The starting design is a 76-residue minibinder against a bacterial ammonia monooxygenase. The structures and binding effects described here, however plausible, are computed rather than measured.

Target sequence: MSALGSKLRKLEGGRVAFMCPGCQQAHHVTVDGSRGWTFNGDGDRPTFSPSVLVSGTVPITDEEHARLMAGEKIEPVSLICHSFVTDGRIRFLNDCTHDLAGKTMDLPDWPGRAA

Starting binder: MSRRSLEIGYAYKYYRRGDYDVFIDVYEGEVVVSVYTEEGKLLPLSKRLREKISSVREIEEKARRLKRKVEELLSQ

The two are predicted to dock like this:
């Protein structure tokens, strides 16, 4: 099974995934190998070290995409999500571009039931 | 090595498609789609689900093109 406790999903390649409430998207981290995070092995209260930095663009909605395909200009929005995950809690640093910058909260449970 | 923070590729979009988890990421100048089984195994077709980008403006269309491609592949 790919579930790892209540918070994580185990993936091939020595990776685990968690749901990020700031991005409202899953992030995955490599937990073995020389470039990986140190992981405490706890899927209910995970700790990763060092911090997690994600950069990219905010996805547009299907409605926004339809407007883009109809000729409307929609500018990409940059995303920075920078966090520490400790003992099942996620602390967002102030450089995050989403509205949870500077906040700390419990990681949400991995959504393992609905599709 | 890297900074004192380790960086992952951006998870542009995650969704479930049947029993598959689909990750659409931007990593090292590419939009990459990774498809995992419910057991967490990476489907080999994922090796073909990538497109290079030269700017952030290309991400949305290439991500959606790749998403359509993966939906077609998984519908067989």
């Amino acid at each position: 099974m790919s579930a790892l406790g209540s918070k994580l999903r185990k993936l091939e390649g020595g990776r685990v995934a968690f749901m990020c409430p700031g991005c409202q998207q899953a992030h995955h981290v490599t937990v073995d190998g020389s470039r990986g995070w140190t992981f405490n092995g706890d899927g209910d209260r995970p700790t990763f070290s060092p911090s997690v930095l994600v950069s990219g663009t905010v996805p547009i909605t299907d409605e926004e995409h339809a407007r883009l395909m109809a000729g409307e200009k929609i500018e990409p929005v940059s995303l920075i999500c920078h966090s520490f995950v400790t003992d099942g809690r996620i602390r967002f640093l102030n450089d995050c571009t989403h509205d949870l910058a500077g906040k700390t909260m419990d990681l949400p449970d991995w959504p393992g039931r609905a599709a | 090595m890297s900074r004192r923070s380790l960086e992952i590729g951006y998870a542009y979009k995650y969704y479930r498609r049947g029993d598959y988890d689909v990750f659409i990421d931007v990593y090292e100048g590419e939009v990459v789609v990774s498809v995992y089984t419910e057991e967490g195994k990476l489907l080999p077709l994922s090796k073909r689900l990538r497109e290079k980008i030269s700017s952030v403006r290309e991400i949305e269309e290439k991500a959606r093109r790749l998403k359509r491609k993966v939906e077609e592949l998984l519908s067989q």

The binder's N-terminal loop makes backbone hydrogen bonds with target S51 and L53. On its first strand, Y10 and Y12 lie along the target stretch from V54 to P59, while Y14 meets target M19, A26 and W110. The second strand sets F23 against target L11, A17, A26 and H28, and pairs D21 with target R9. The binder's second helix reaches target I60, D62, H65 and P76.

Each trial mutates the best design so far, called the incumbent, and is judged against it.

## Trial 1: E38Y

Is the interaction with the target likely to be reinforced by E38Y?

Prediction: No, it is likely left as is, and the starting design stays. This loop position hydrogen-bonds to target S2 and R9 through its backbone, which either residue can do. Tyrosine adds contact with target M1 and a bond to the backbone of target S2, without evident benefit.

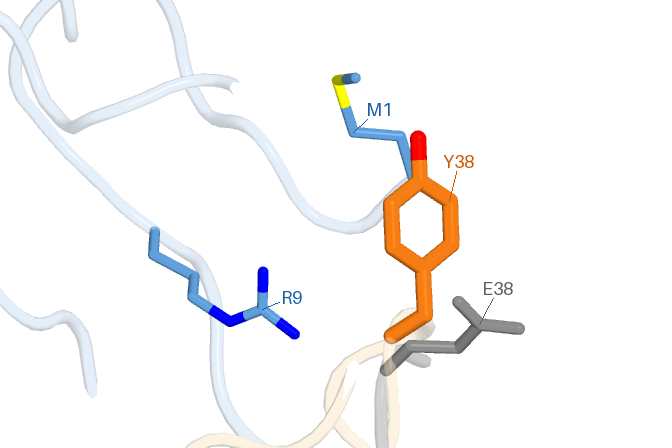
E38Y beside target M1 and R9, with the old side chain gray, the new one orange and target residues blue. Only one of the repeated predictions is pictured each time, with dashes for its possible hydrogen bonds; only those that persist from model to model count as bonds in the text.

## Trial 2: E39D

Is the E39D variant worse at binding the target than the incumbent?

Prediction: No, it is computed to be about equivalent and is not kept. Loop residue E39 only grazes target S2, whereas aspartate hydrogen-bonds to the backbone of target M1. Shortening a peripheral side chain while preserving its charge seems to matter little.

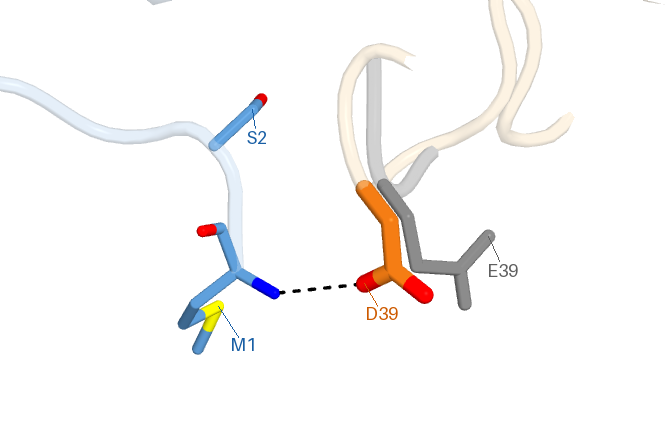
E39D near target M1 and S2.

## Trial 3: E7D/Y12F

Would E7D/Y12F be a gain or a loss for binding?

Prediction: Neither is expected, so the incumbent stands. In the binder's loop, aspartate gives up E7's contact with target L53 and hydrogen bond to target S55. On the first strand, phenylalanine rests against target P59 as tyrosine does, suggesting that the ring suffices for this contact.

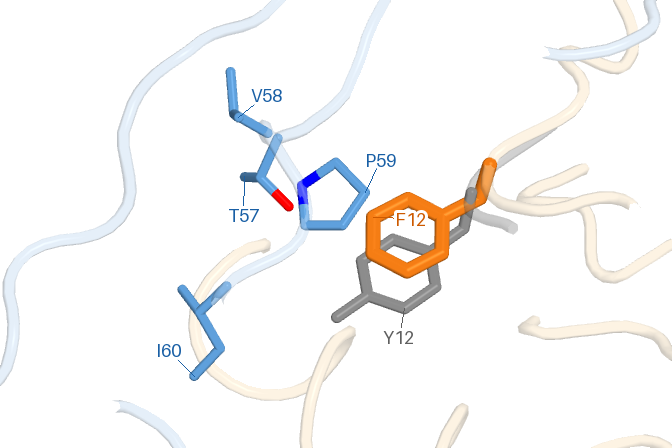
Y12F with target T57, V58, P59 and I60.

## Trial 4: L6V

Could L6V give the binder a tighter hold on the target?

Prediction: No, the modelled hold stays similar, and leucine remains. Valine still meets target W37 but loses contact with target G36 and P50, along with backbone bonds to target S51 and L53. The loop apparently tolerates some rearrangement.

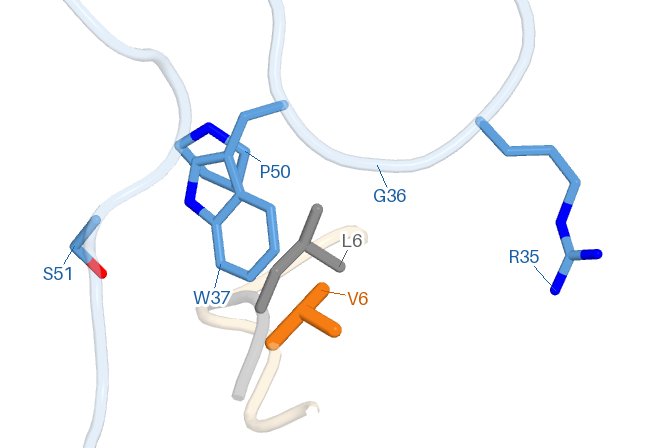
L6V near target G36, W37, P50 and S51.

## Trial 5: A11T

Would the A11T variant bind better or worse than the incumbent?

Prediction: It is expected to bind far better and becomes the incumbent. Both residues make only glancing contact from the first strand, around target A26. Elsewhere, binder K13 gains contact with target P59 and binder R64 hydrogen-bonds to target H65, while binder S5 loses its bonds to target S51 and H82. Threonine's preference for strands may steady this segment, but its own contacts do not explain so large a gain.

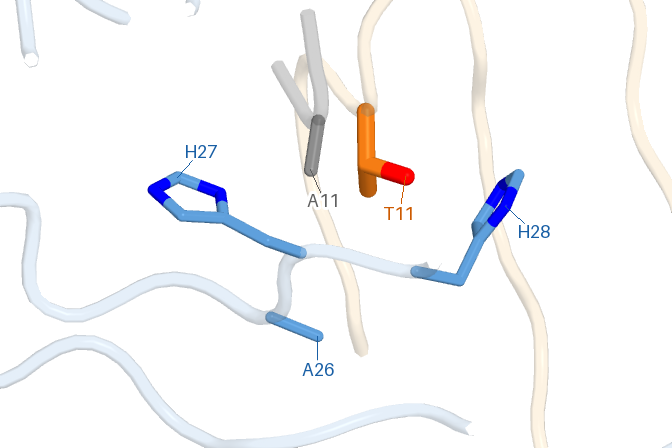
A11T beside target A26, H27 and H28.

## Trial 6: V33A

How does binding shift, if at all, with V33A?

Prediction: Computed binding does not shift appreciably, so valine stays. Neither residue at this third-strand position has a lasting contact with the target. A new contact between binder E61 and target H65 brings no clear advantage.

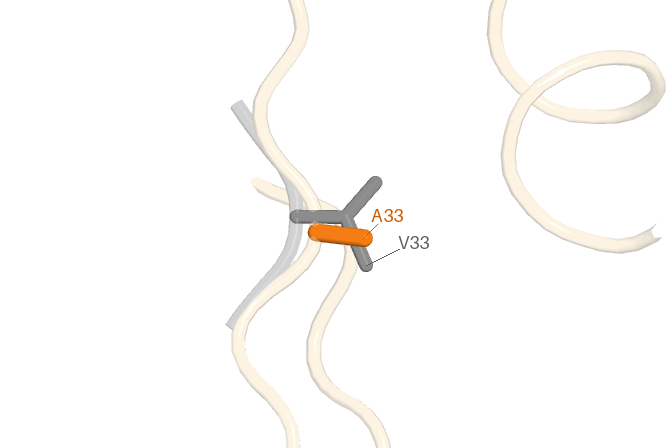
V33A, with no target residue close enough to be drawn.

## Trial 7: S5N

Is S5N likely to reinforce the interaction?

Prediction: No, it is likely left unchanged, and serine is retained. The incumbent's S5 lies against target L53, while asparagine only brushes target W37 and L53. That small loop contact appears dispensable.

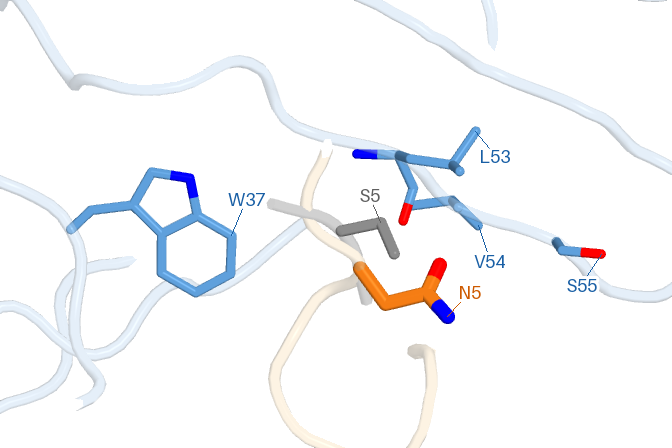
S5N near target W37, L53, V54 and S55.

## Trial 8: E38T/G40Q

Is the E38T/G40Q variant worse at binding than the incumbent?

Prediction: Yes, it is predicted to be far worse and is dropped. The incumbent's loop makes backbone bonds from E38 to target S2 and from G40 to target E12. In the variant, T38 instead meets target R113, and Q40 meets target M1 and S2. Binder D21 also loses its salt bridge to target R9. Glycine may permit a loop shape that glutamine disfavors, although the two mutations are not tested separately.

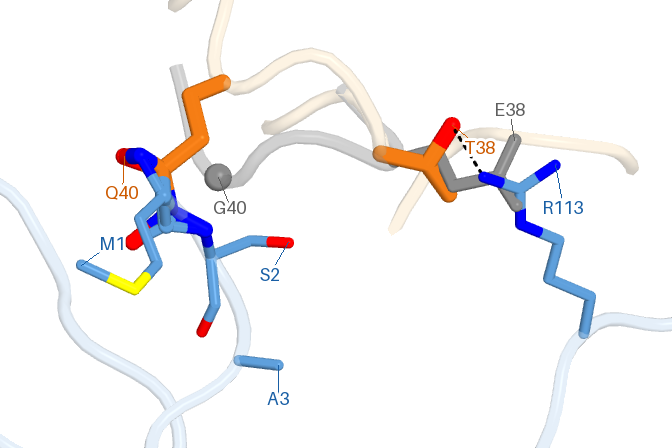
E38T/G40Q with target M1, S2, A3 and R113, the old binder laid onto the new pose.

## Trial 9: R16Q

Would R16Q be a gain or a loss for binding?

Prediction: A gain is expected, and R16Q joins A11T in the incumbent. On the first strand, arginine merely skims target G112, whereas glutamine hydrogen-bonds to the backbone of target P111. The backbone of binder D19 also gains a bond to target R113. A neutral polar side chain plausibly suits the neighborhood of target R9 and R113 better than another positive charge.

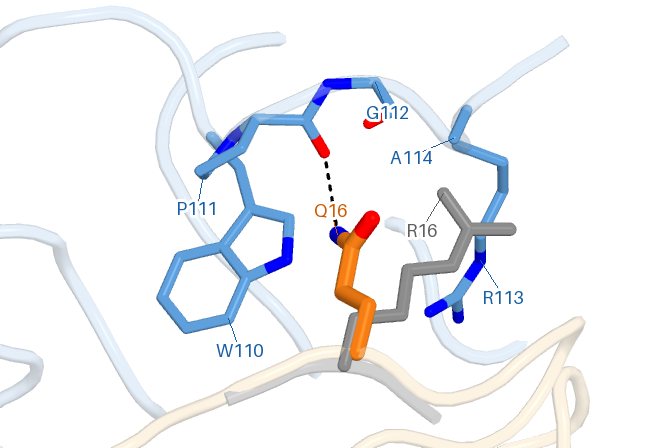
R16Q alongside target W110, P111, G112 and R113.

## Trial 10: R4K/F23A

Could R4K/F23A give the binder a tighter hold?

Prediction: No, the modelled hold is far looser, and the pair is discarded. In the incumbent, loop residue R4 makes a backbone bond with target S51, and second-strand F23 nestles among target L11, A17, A26, H28 and W110. The variant cannot be placed reliably, so its contacts are unknown. Removing the large ring is the likelier cause, since lysine preserves arginine's charge, but neither mutation is isolated.

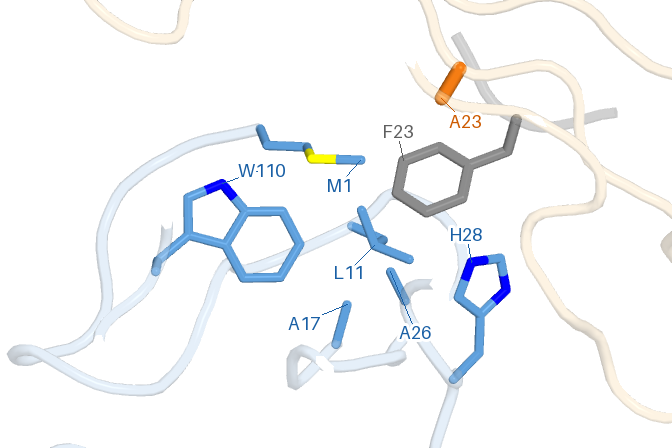
F23A among target L11, A17, A26, H28 and W110.

## Trial 11: T11V

Would the T11V variant bind better or worse than the incumbent?

Prediction: It is computed to bind worse, so threonine stays. Valine sits more closely against target A26, H27 and H28, yet binder F23 loses contact with target A26, and binder D19 and R64 lose hydrogen bonds. Valine has nearly threonine's shape, with a methyl replacing the hydroxyl, so polarity may matter here as well as strand preference.

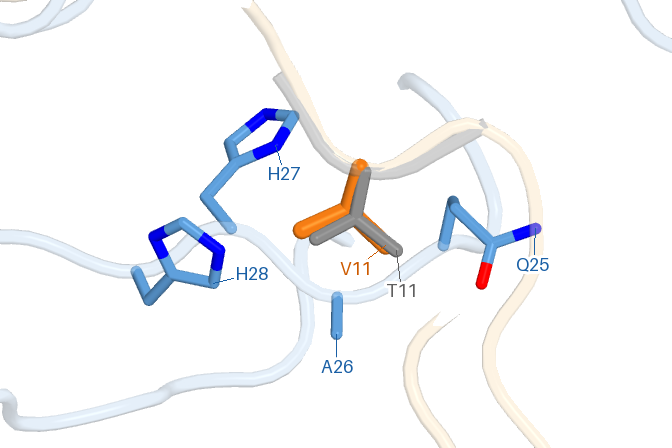
T11V beside target Q25, A26, H27 and H28.

## Trial 12: T11L

How does binding shift, if at all, with T11L?

Prediction: Modelled binding shifts sharply downward, and threonine again stays. Leucine rests on target A26, but binder Y10 loses contact with target V54, as binder K13 does with target P59. With alanine and valine also trailing threonine, this site seems to prefer a compact, beta-branched, polar residue.

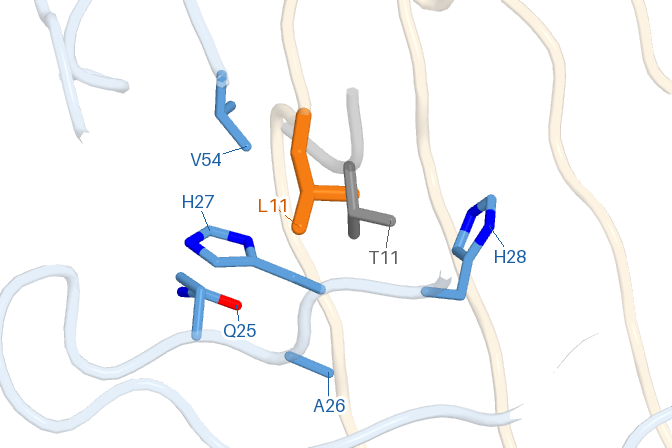
T11L near target A26, H27, H28 and V54.

## Trial 13: K13E

Is the interaction likely to be reinforced by K13E?

Prediction: No, it is likely undermined severely, and lysine is kept. From the first strand, K13 leans on target P59, whereas glutamate only grazes target Q25. Binder F23 also parts from target A17, A26 and H28. Lysine's long hydrocarbon stem may help seat the strand, though the charge reversal could also be responsible.

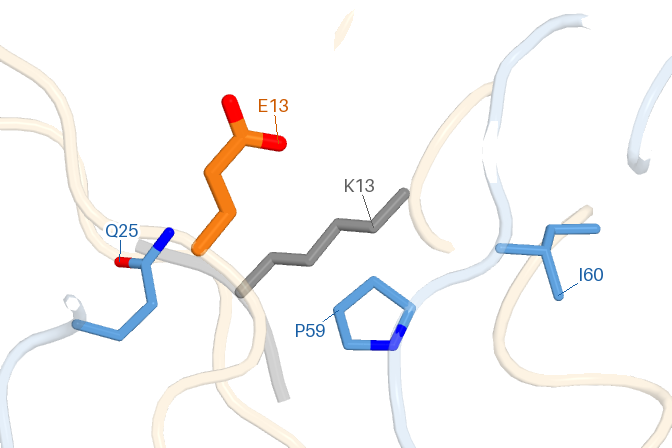
K13E with target Q25, P59 and I60.

## Trial 14: D21T

Is the D21T variant worse at binding than the incumbent?

Prediction: Yes, it is expected to be far worse and is set aside. Second-strand D21 forms salt bridges with target R9 and R113. Uncharged threonine cannot replace them and scarcely reaches target M1. Binder Y14 and Q16 lose hydrogen bonds too, suggesting that the charge pairing helps position the neighboring strand.

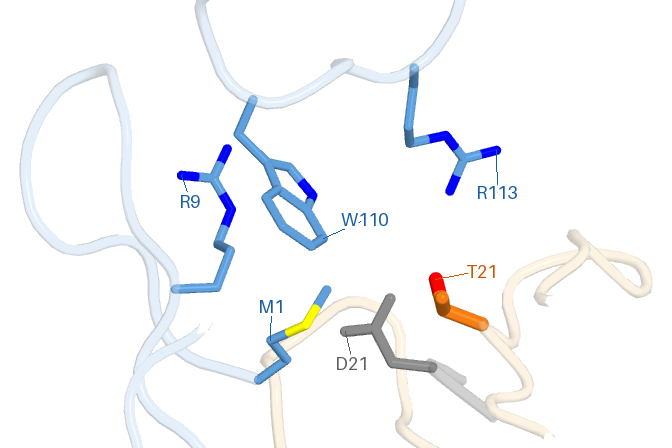
D21T near target M1, R9, W110 and R113.

## Trial 15: S5R

Would S5R be a gain or a loss for binding?

Prediction: Neither is predicted, and the incumbent is unchanged. In the present incumbent, S5 again hydrogen-bonds to target S51 and H82. Arginine trades those bonds for contact with target L53. As with asparagine, this loop position seems permissive.

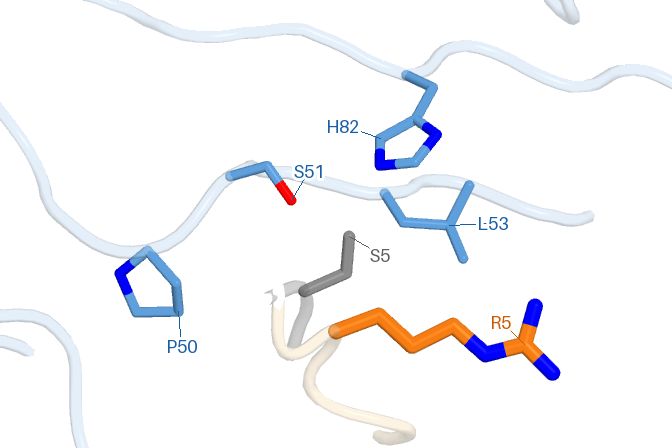
S5R near target P50, S51, L53 and H82.

## Trial 16: Q16R/K41E

Could Q16R/K41E give the binder a tighter hold?

Prediction: No, the computed hold is looser, and neither mutation is kept. Arginine forfeits the bond to the backbone of target P111 and puts positive charge near target R9. Loop residue K41 only brushes target E12, and glutamate there finds no lasting partner. The result agrees with the earlier benefit of R16Q alone, though K41E may contribute.

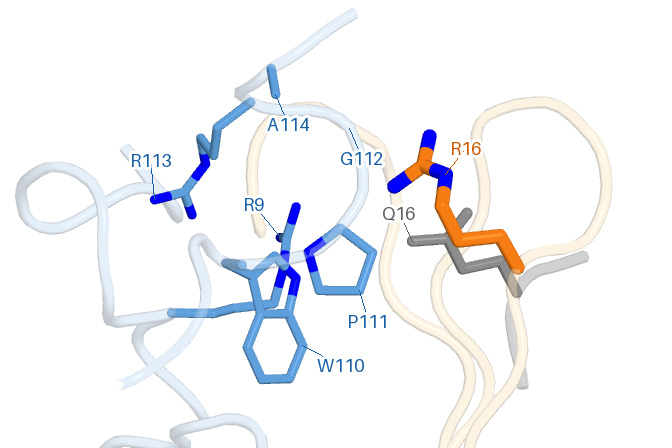
Q16R with target R9, W110, P111 and R113.

## Trial 17: L6E/T37D

Would the L6E/T37D variant bind better or worse than the incumbent?

Prediction: It is expected to bind better, and both loop mutations are adopted. Glutamate abandons L6's contacts with target W37 and P50, while D37 lightly touches target S2, where T37 has no steady contact. The binder's N-terminus rearranges, bringing its own S2 to target H82 and its R3 to target P50 and S51. This may outweigh contacts lost by binder F23 and D25, but neither mutation can be credited alone.

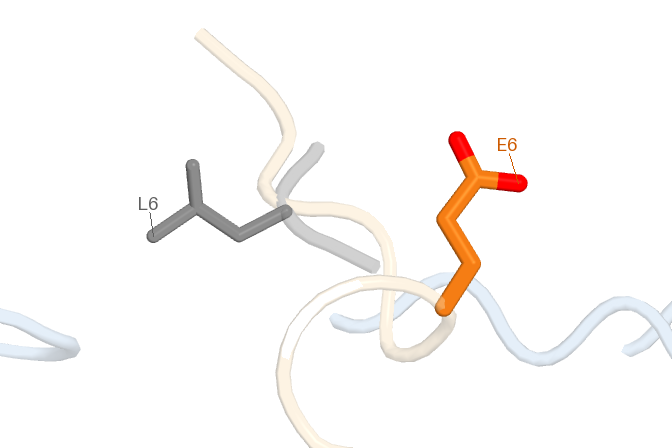
L6E, with the old binder laid onto the new pose and no target residue close enough to be drawn.

## What this target wants

The best design carries L6E/A11T/R16Q/T37D. It is predicted to bind far better than the start, and its interface is modelled with confidence.

Final binder: MSRRSEEIGYTYKYYQRGDYDVFIDVYEGEVVVSVYDEEGKLLPLSKRLREKISSVREIEEKARRLKRKVEELLSQ

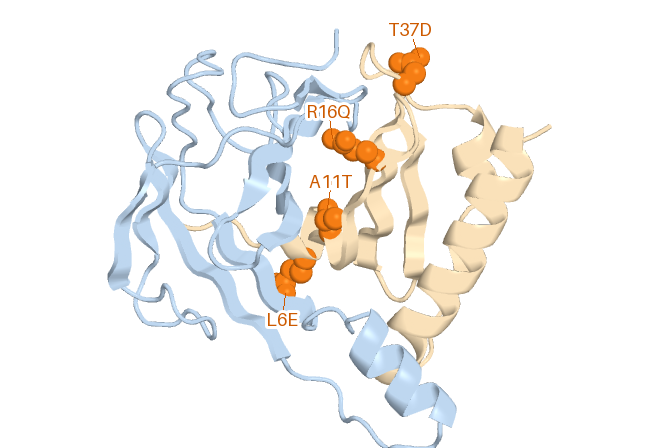
The final complex, with the target pale blue, the binder pale orange and side chains that differ from the start as orange spheres.

The predictions favor an interface carried by the binder's first two strands. Position 11 does best with small, polar threonine, which in the final model hydrogen-bonds to target R15 and H28. Position 13 favors lysine against target P59, position 16 neutral glutamine beside target P111, and position 21 an acid paired with target R9 and R113. Aromatic Y14 and F23 cover the largely nonpolar patch around target W110, although Y14 is untested and F23 is changed only in a pair.

The predictions argue against hydrophobic replacements for binder T11, an acid at 13, a positive charge at 16 and loss of the charge at 21. Less certainly, they discourage shrinking F23 or disturbing the backbone around G40. Binder positions 5, 6, 7, 33 and 39 tolerate the substitutions tried, and either tyrosine or phenylalanine serves at 12.